# A nanobody against the strands and loops of an ATP-binding cassette domain

A surface that mixes exposed backbone, charged groups and hydrophobic side chains poses a chemical problem: a binder must cover the greasy parts while replacing the water it strips from the polar ones. The target here, an ATP-binding cassette domain-containing protein, presented such a surface to a nanobody. All structures and changes in binding were computed, and none was measured.

Target sequence: MRDFAILTDNVTKRFEDVVAVDHVSLYVEKGELFGLLGPNGAGKTTTINILSGLLKPTSGYAIVGGYNVQKENAKVREVIGVCPQETAIYPYLTGAENIELFGNLYALDKNTLSKRKDMLLERMELTQDAKRRVEKYSGGMKRRLSLILALIHDPQIVFLDEPTIGMDPQSRRAVWDFMRELKNEGKTIFLTTHYMEEAEELCDRVGIIDHGKIIALDTPGELISKNKVKNLEEVFIKFTGRKIREEL

Starting nanobody: QVQLVESGGGLVQPGGSLRLSCAASGFGDTFLLMNWVRQPPGKGLEWVSDIEAYSDDPQYVDSVEGRFTIIRDNDKKMVYLQMTSLKTEDTAVYYCARDVYSRGKREFLHEGQGTQVTVSS

Modelled complex:
Amino acid sequence: MRDFAILTDNVTKRFEDVVAVDHVSLYVEKGELFGLLGPNGAGKTTTINILSGLLKPTSGYAIVGGYNVQKENAKVREVIGVCPQETAIYPYLTGAENIELFGNLYALDKNTLSKRKDMLLERMELTQDAKRRVEKYSGGMKRRLSLILALIHDPQIVFLDEPTIGMDPQSRRAVWDFMRELKNEGKTIFLTTHYMEEAEELCDRVGIIDHGKIIALDTPGELISKNKVKNLEEVFIKFTGRKIREEL
Amino acid sequence: QVQLVESGGGLVQPGGSLRLSCAASGFGDTFLLMNWVRQPPGKGLEWVSDIEAYSDDPQYVDSVEGRFTIIRDNDKKMVYLQMTSLKTEDTAVYYCARDVYSRGKREFLHEGQGTQVTVSS
């Protein structure tokens, strides 16, 4: 019998005349690395905001960590980590001070916090910059710090909104390796991306989203082979007649 | 609205075969996982099998694995349960159901009357 970390049932979000998410139903098994692939404006961020409890759906519901997100929000927040697309970090604090602040908000004991801080800084290649103020960080460094903040309390379910956007290839590869390590530890990962390579390289299953609707969902290999194409971008073009991104 | 309607049950001897059918409007559109569950006489619901709408990874409870096969036909909006080597312990009302997940527990939502399977010599 399957064991779900995340389940949605006809989740819809309307903003005035725009339906940003339109009857989205999906599930993610515990320990799965799931990707939501689509163009900017397709509903990826809105979906993550609903699943993480930051945004109330117009209709439908979501279950995260066995809890109804709308009715049991506090319990959901205890078992999830969220790395938003726009980082909310304190620029006048150092990297280490940001990590300590967020770790203390989760009431981590000092030994646990110190050990996890040092480990995450090393894994994100930020140890040498930990005592610098975050205002001095590059965009990629701020992004890696935001990943650390999402993970400091050791959540079982992690939401990552465009986790490698703006990164050079080496930094992106390092983050991908880290996500694989988290999955191997039994963590559940829900990420959004518009990069086909990220979805193909990392995800156990991929949901393709366009205009707020899931238009395809399977393993990357099955999506590619069933549609007789060479990659996920070609899958998207086959279903929509458009590329995921004009600038690609 | 989701509407799940079961059929194909009956009386069969031990070792016999039956094929159950589920007319499953909304499968693949509004929900992505279809379950077969059963209720033996005087007992609660037991999970039997499931299948995804888009991927081919069916699951079975240990007691029926190798004997039962779940099959989907997305064009006809049908899900089947092919049962072989039936045993008296398979006697139950069978339902197709979608699932909800509340407070760490999986619960099954069925809407039909179910279909009776009786295995008796």

Numbering runs sequentially along each chain rather than by an antibody scheme, and residues belong to the binder unless marked as the target's. Each trial edited the baseline, meaning the best design up to that point.

## Around target F4, Y27 and G66

In trial 1, the S102I variant was predicted to have impaired binding, so the starting design remained the baseline. S102 had only grazed target G66. The variant could not be placed reliably, and so faint a contact did not explain the loss.

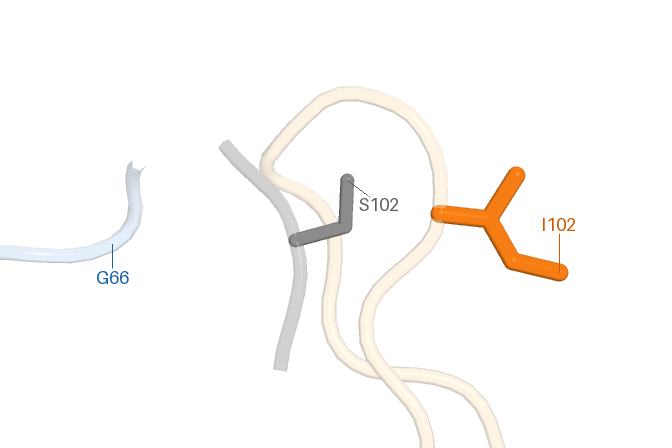
S102I laid onto the earlier pose near target G66, with the old side chain gray, the new one orange and target residues blue. Only one of the repeated predictions is pictured each time, with dashes for its possible hydrogen bonds; some don't hold up in repeat predictions, and the text doesn't count them.

Trial 2 introduced E52L/Y101L, which was expected to make the nanobody bind less strongly and was dropped. E52 had formed a salt bridge with target R2 and a hydrogen bond with target Y27, while Y101 had rested on target F4, L7 and I63. No dependable pose emerged. Losing the charge, the aromatic ring or both could have been responsible.

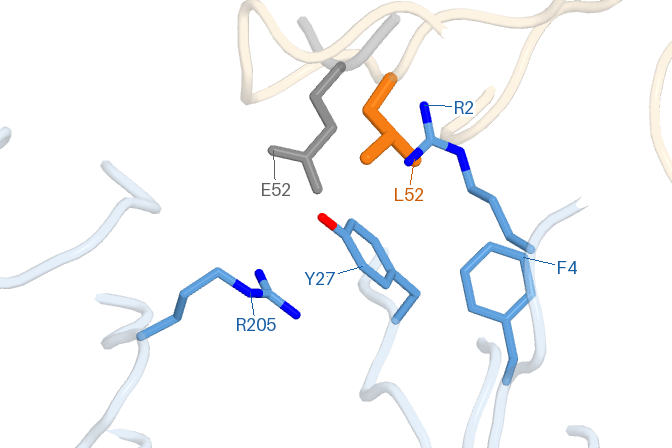
E52L with target R2, F4, Y27 and R205.

In trial 3, the binder bearing L32A was predicted to stick better than the baseline, and replaced it. Leucine had lain against target S25, whereas alanine met both target S25 and L26 and made a backbone hydrogen bond to target D9. F31 also gained contact with target D9, and Y54 reached target I214 while losing its backbone hydrogen bond to target K226. A smaller side chain probably let the loop settle closer to the strands.

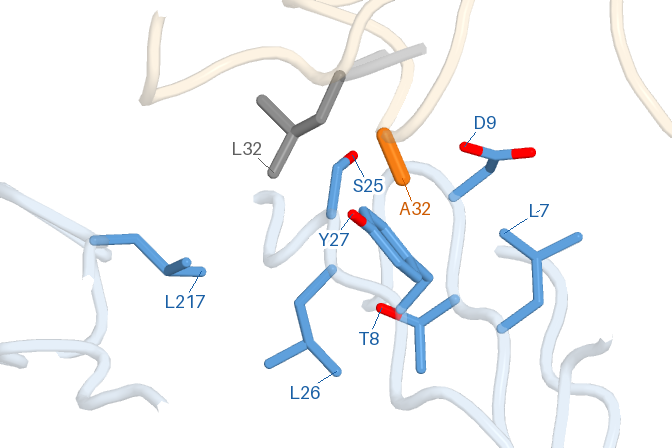
L32A with target D9, S25, L26 and Y27.

Predicted binding improved with L33V in trial 4, and the edit was kept. Leucine had touched target R2, F4 and Y27, while valine retained only the two aromatic partners. Its compact, branched shape may have fitted them without crowding the arginine, although no new contact accounted for the gain.

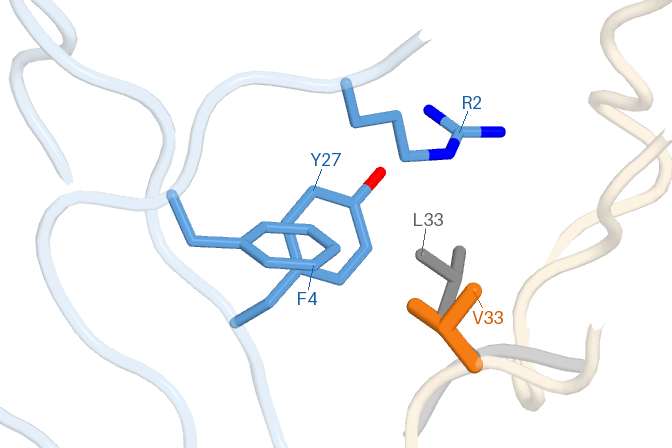
L33V with target R2, F4 and Y27.

## The target's N-terminus and nearby strands

Edited by D50E/R106F/F108V in trial 5, the nanobody was expected to bind far less strongly, and the baseline stood. D50 had formed a salt bridge with target R2. R106 had hydrogen-bonded to that residue's backbone and lain against target M1 and F4, and F108 had also touched target M1. The variant had no reliable pose, perhaps because the grip on the N-terminus was disturbed in several places at once.

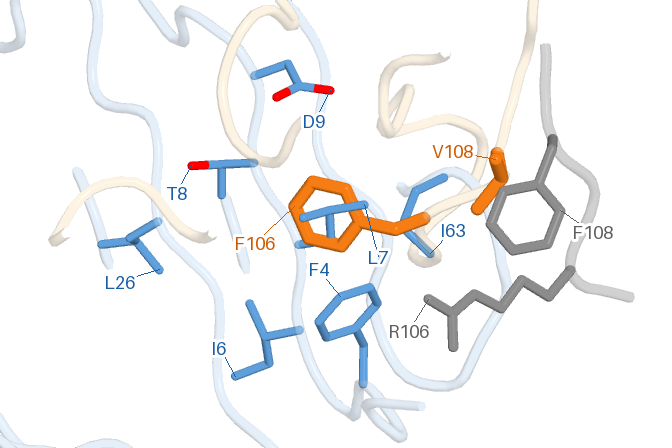
R106F/F108V laid onto the earlier pose, with target F4, L7 and I63.

The binder bearing F31R/Y54V/D99M in trial 6 was predicted to stick far worse than the baseline and was set aside. F31 had contacted target D9. Y54 had covered target I214 and L217 while hydrogen-bonding to the backbone of target S25, and D99 had engaged target F4 and Y61. Without a trustworthy pose, no single edit could be blamed.

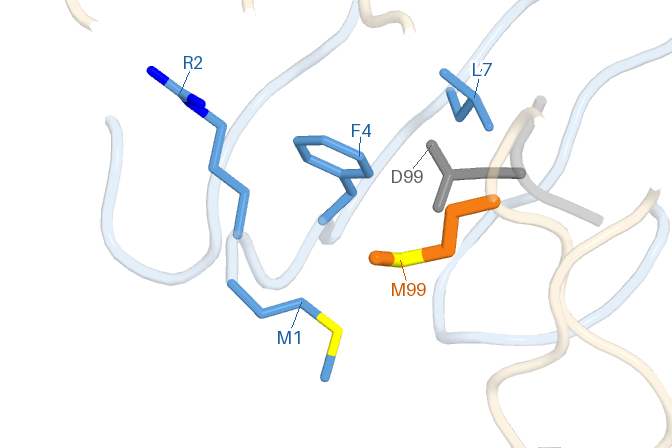
D99M with target M1, R2, F4 and L7.

## The patch around target I63 and the flanking contacts

In trial 7, the E52D/Y101F variant showed improved computed binding and became the baseline. In the preceding model, E52 had hydrogen-bonded to target Y27 and paired with target R205, but the shorter aspartate simply lay against target Y27. F101 kept the ring's contacts with target F4, I63 and G66 and added target L7. Better packing may have outweighed the lost polar bonds, but neither edit was tested alone.

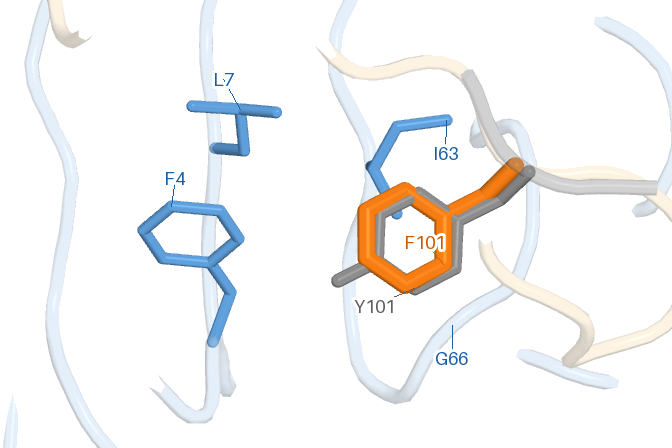
Y101F with target F4, L7, I63 and G66.

With G28D/S55G/V100I in trial 8, the nanobody was expected to bind much less strongly, and the edits were discarded. G28 had made a backbone hydrogen bond to target N10, S55 had touched target D218, and V100 had brushed target Y61. The variant's placement was uncertain. Glycine permits unusual backbone angles, so removing one and adding another may have reshaped the loops.

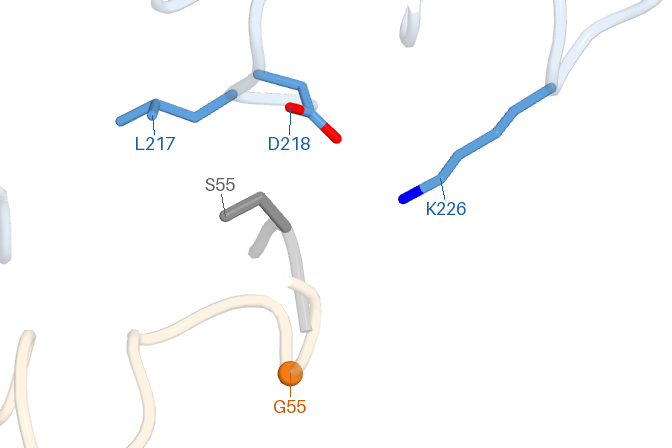
S55G laid onto the earlier pose, with target L217, D218 and K226.

In trial 9, the binder bearing D57R/F101Y was predicted to stick about as well as the baseline, which was retained. Position 57 kept its backbone hydrogen bond to target R2, but its salt bridge switched from target R2 to target D218. Y101 gave up target L7 and gained a backbone hydrogen bond to target Y61. These exchanges may have roughly cancelled.

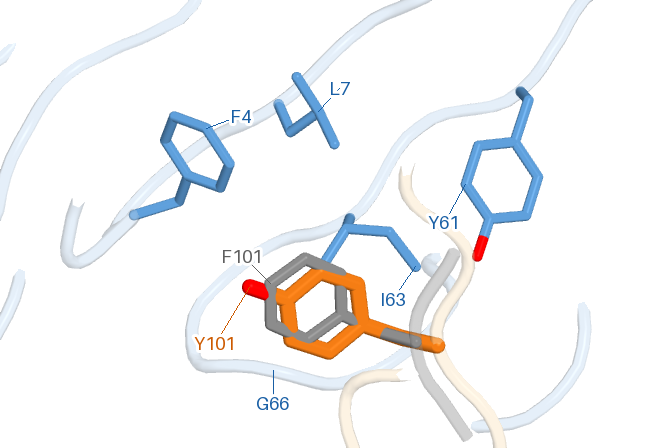
F101Y with target F4, L7, Y61, I63 and G66.

## The strands carrying target D9 and S25

Modelled binding was severely impaired for G28E/A32L/F101Y in trial 10, leaving the baseline in place. E28 lacked glycine's bond to target N10, and Y101 lost target F4. L32 touched the same residues as alanine, target S25, L26 and Y27, yet F31 parted from target D9. The backbone hydrogen bonds from T30 to target S25 and from G104 to target G66 also disappeared. Added bulk may have displaced the loop, consistent with trial 3.

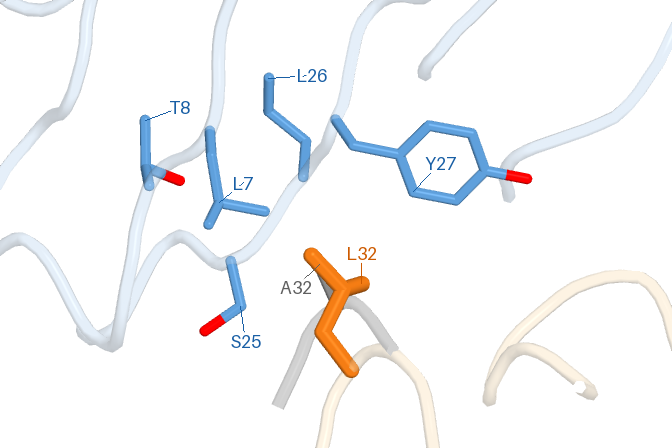
A32L with target S25, L26 and Y27.

Edited by F31L/F101Y/S102R in trial 11, the nanobody was expected to bind more strongly, and all three edits were carried forward. L31 lay against target D9 as phenylalanine had. Y101 again exchanged target L7 for a backbone hydrogen bond to target Y61, and position 102 had no lasting partner before or after. The contacts did not clearly explain the gain.

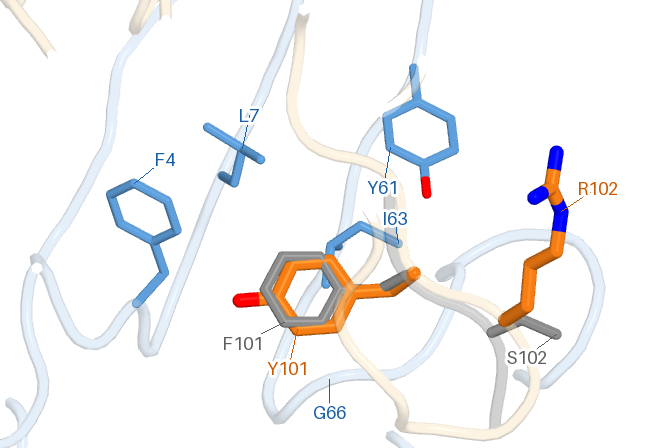
F101Y/S102R with target F4, Y61, I63 and G66.

The binder bearing A32L/S55T/D56E in trial 12 was predicted to stick far worse than the baseline and was not kept. T55 still touched target D218, and position 56 remained unengaged. L32 reached target Y27 but lost the backbone bond to target D9. Also lost were the T30 bond to target S25, the L31 contact with target D9 and the D57 salt bridge with target R2. New hydrogen bonds from D52 to target Y27 and from Q59 to target M1 apparently could not compensate. Leucine at 32 was again a plausible cause.

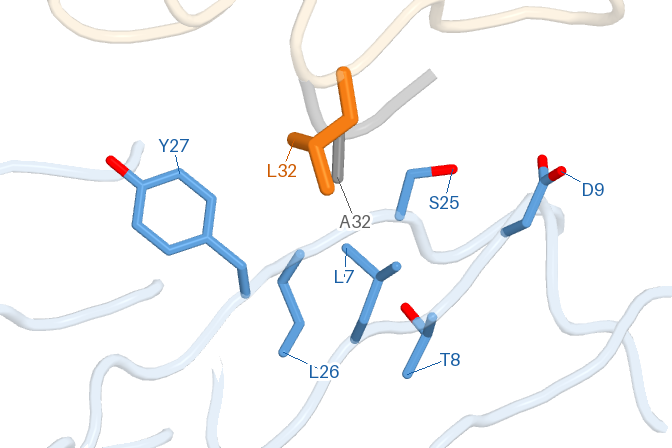
A32L with target D9, S25, L26 and Y27.

## The surface around target I214, L217 and D218

In trial 13, the D29E/L31V/S55R variant had impaired predicted binding and was dropped. E29 escaped the nearby negative charge of target D22 but lost contact with target H23. V31 left target D9 and merely skimmed target S25, while R55 still touched target D218 without forming a salt bridge. D52 gained a hydrogen bond to target Y27, but A32 lost its bond to target D9, suggesting a less well seated loop.

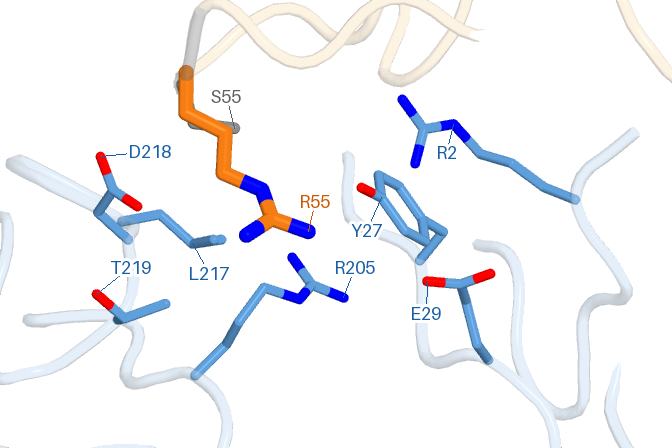
S55R with target Y27, R205, L217 and D218.

With I51F/Y54I in trial 14, the nanobody was expected to bind far less strongly, so the baseline held. Position 51 lost its glancing contact with target R2. I54 kept target L217 but neither reached target I214 nor bonded to the backbone of target S25. A32 and S55 lost their links to target D9 and D218, respectively. These losses seemingly outweighed a new D52 bond to target Y27 and a Y101 contact with target L7.

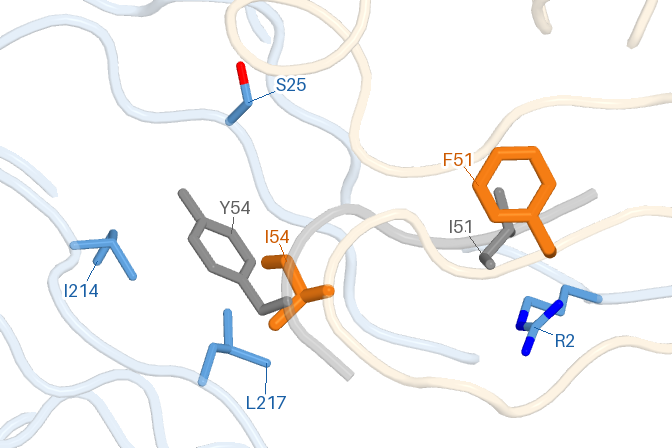
I51F/Y54I with target R2, S25, I214 and L217.

In trial 15, the binder bearing S55D/Y101N/R106K was predicted to stick much worse than the baseline and was discarded. D55 lost contact with target D218, plausibly through charge repulsion. The small, polar N101 only grazed target F4, I63 and G66 and lacked the bond to target Y61. K106 still held target M1 and the backbone of target R2 but lost target F4. Once more, D52 bonded to target Y27 while A32 released target D9.

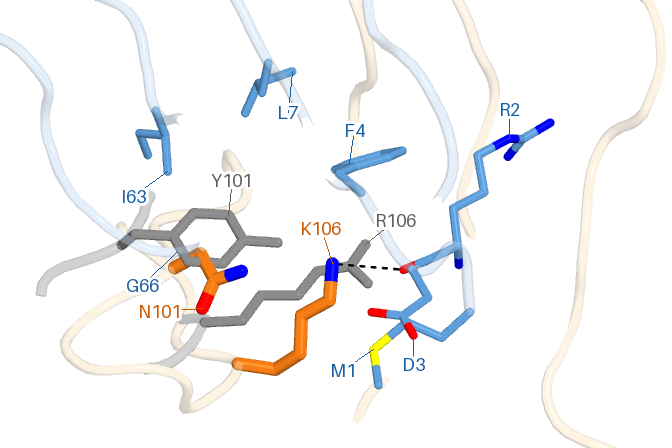
Y101N/R106K with target M1, R2, F4, I63 and G66.

Computed binding was impaired by Y54L in trial 16, and the baseline stayed. Leucine retained target L217 but lost target I214 and the hydrogen bond to the backbone of target S25, and A32 lost its bond to target D9. This lone edit suggested that tyrosine's reach and hydroxyl offered more than hydrophobicity alone, in keeping with the valine and isoleucine variants.

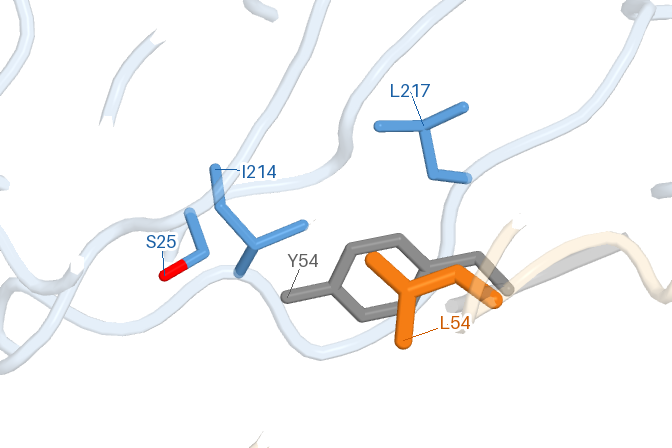
Y54L with target S25, I214 and L217.

## The interface as a whole

The best design came from trial 11. It differed from the start by F31L/L32A/L33V/E52D/S102R and was predicted to bind far better, with a confidently modelled interface.

Final nanobody: QVQLVESGGGLVQPGGSLRLSCAASGFGDTLAVMNWVRQPPGKGLEWVSDIDAYSDDPQYVDSVEGRFTIIRDNDKKMVYLQMTSLKTEDTAVYYCARDVYRRGKREFLHEGQGTQVTVSS

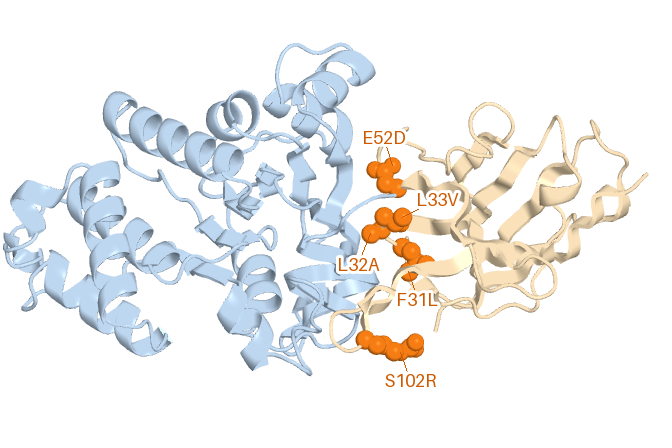
The whole final complex, with the target pale blue, the binder pale orange and side chains that differ from the start as orange spheres.

The predictions favored compact side chains against the target's strands: alanine at 32 beside target S25 and L26, and valine at 33 against target F4 and Y27. They also favored tyrosine at 54, spanning target I214 and L217 and bonding to the backbone of target S25. Single edits supported each of these preferences.

On the weaker evidence of combined edits, they favored an aromatic ring at 101 over target F4, I63 and G66, and keeping D50, R106 and F108 around target M1 and R2. The changes to avoid were leucine at 32, aliphatic residues at 54 and, less certainly, nonaromatic residues at 101 or acids at 28 and 55. Many poorer variants lost the backbone hydrogen bond from T30 to target S25 or from A32 to target D9, so the predictions favored side chains that left those bonds intact.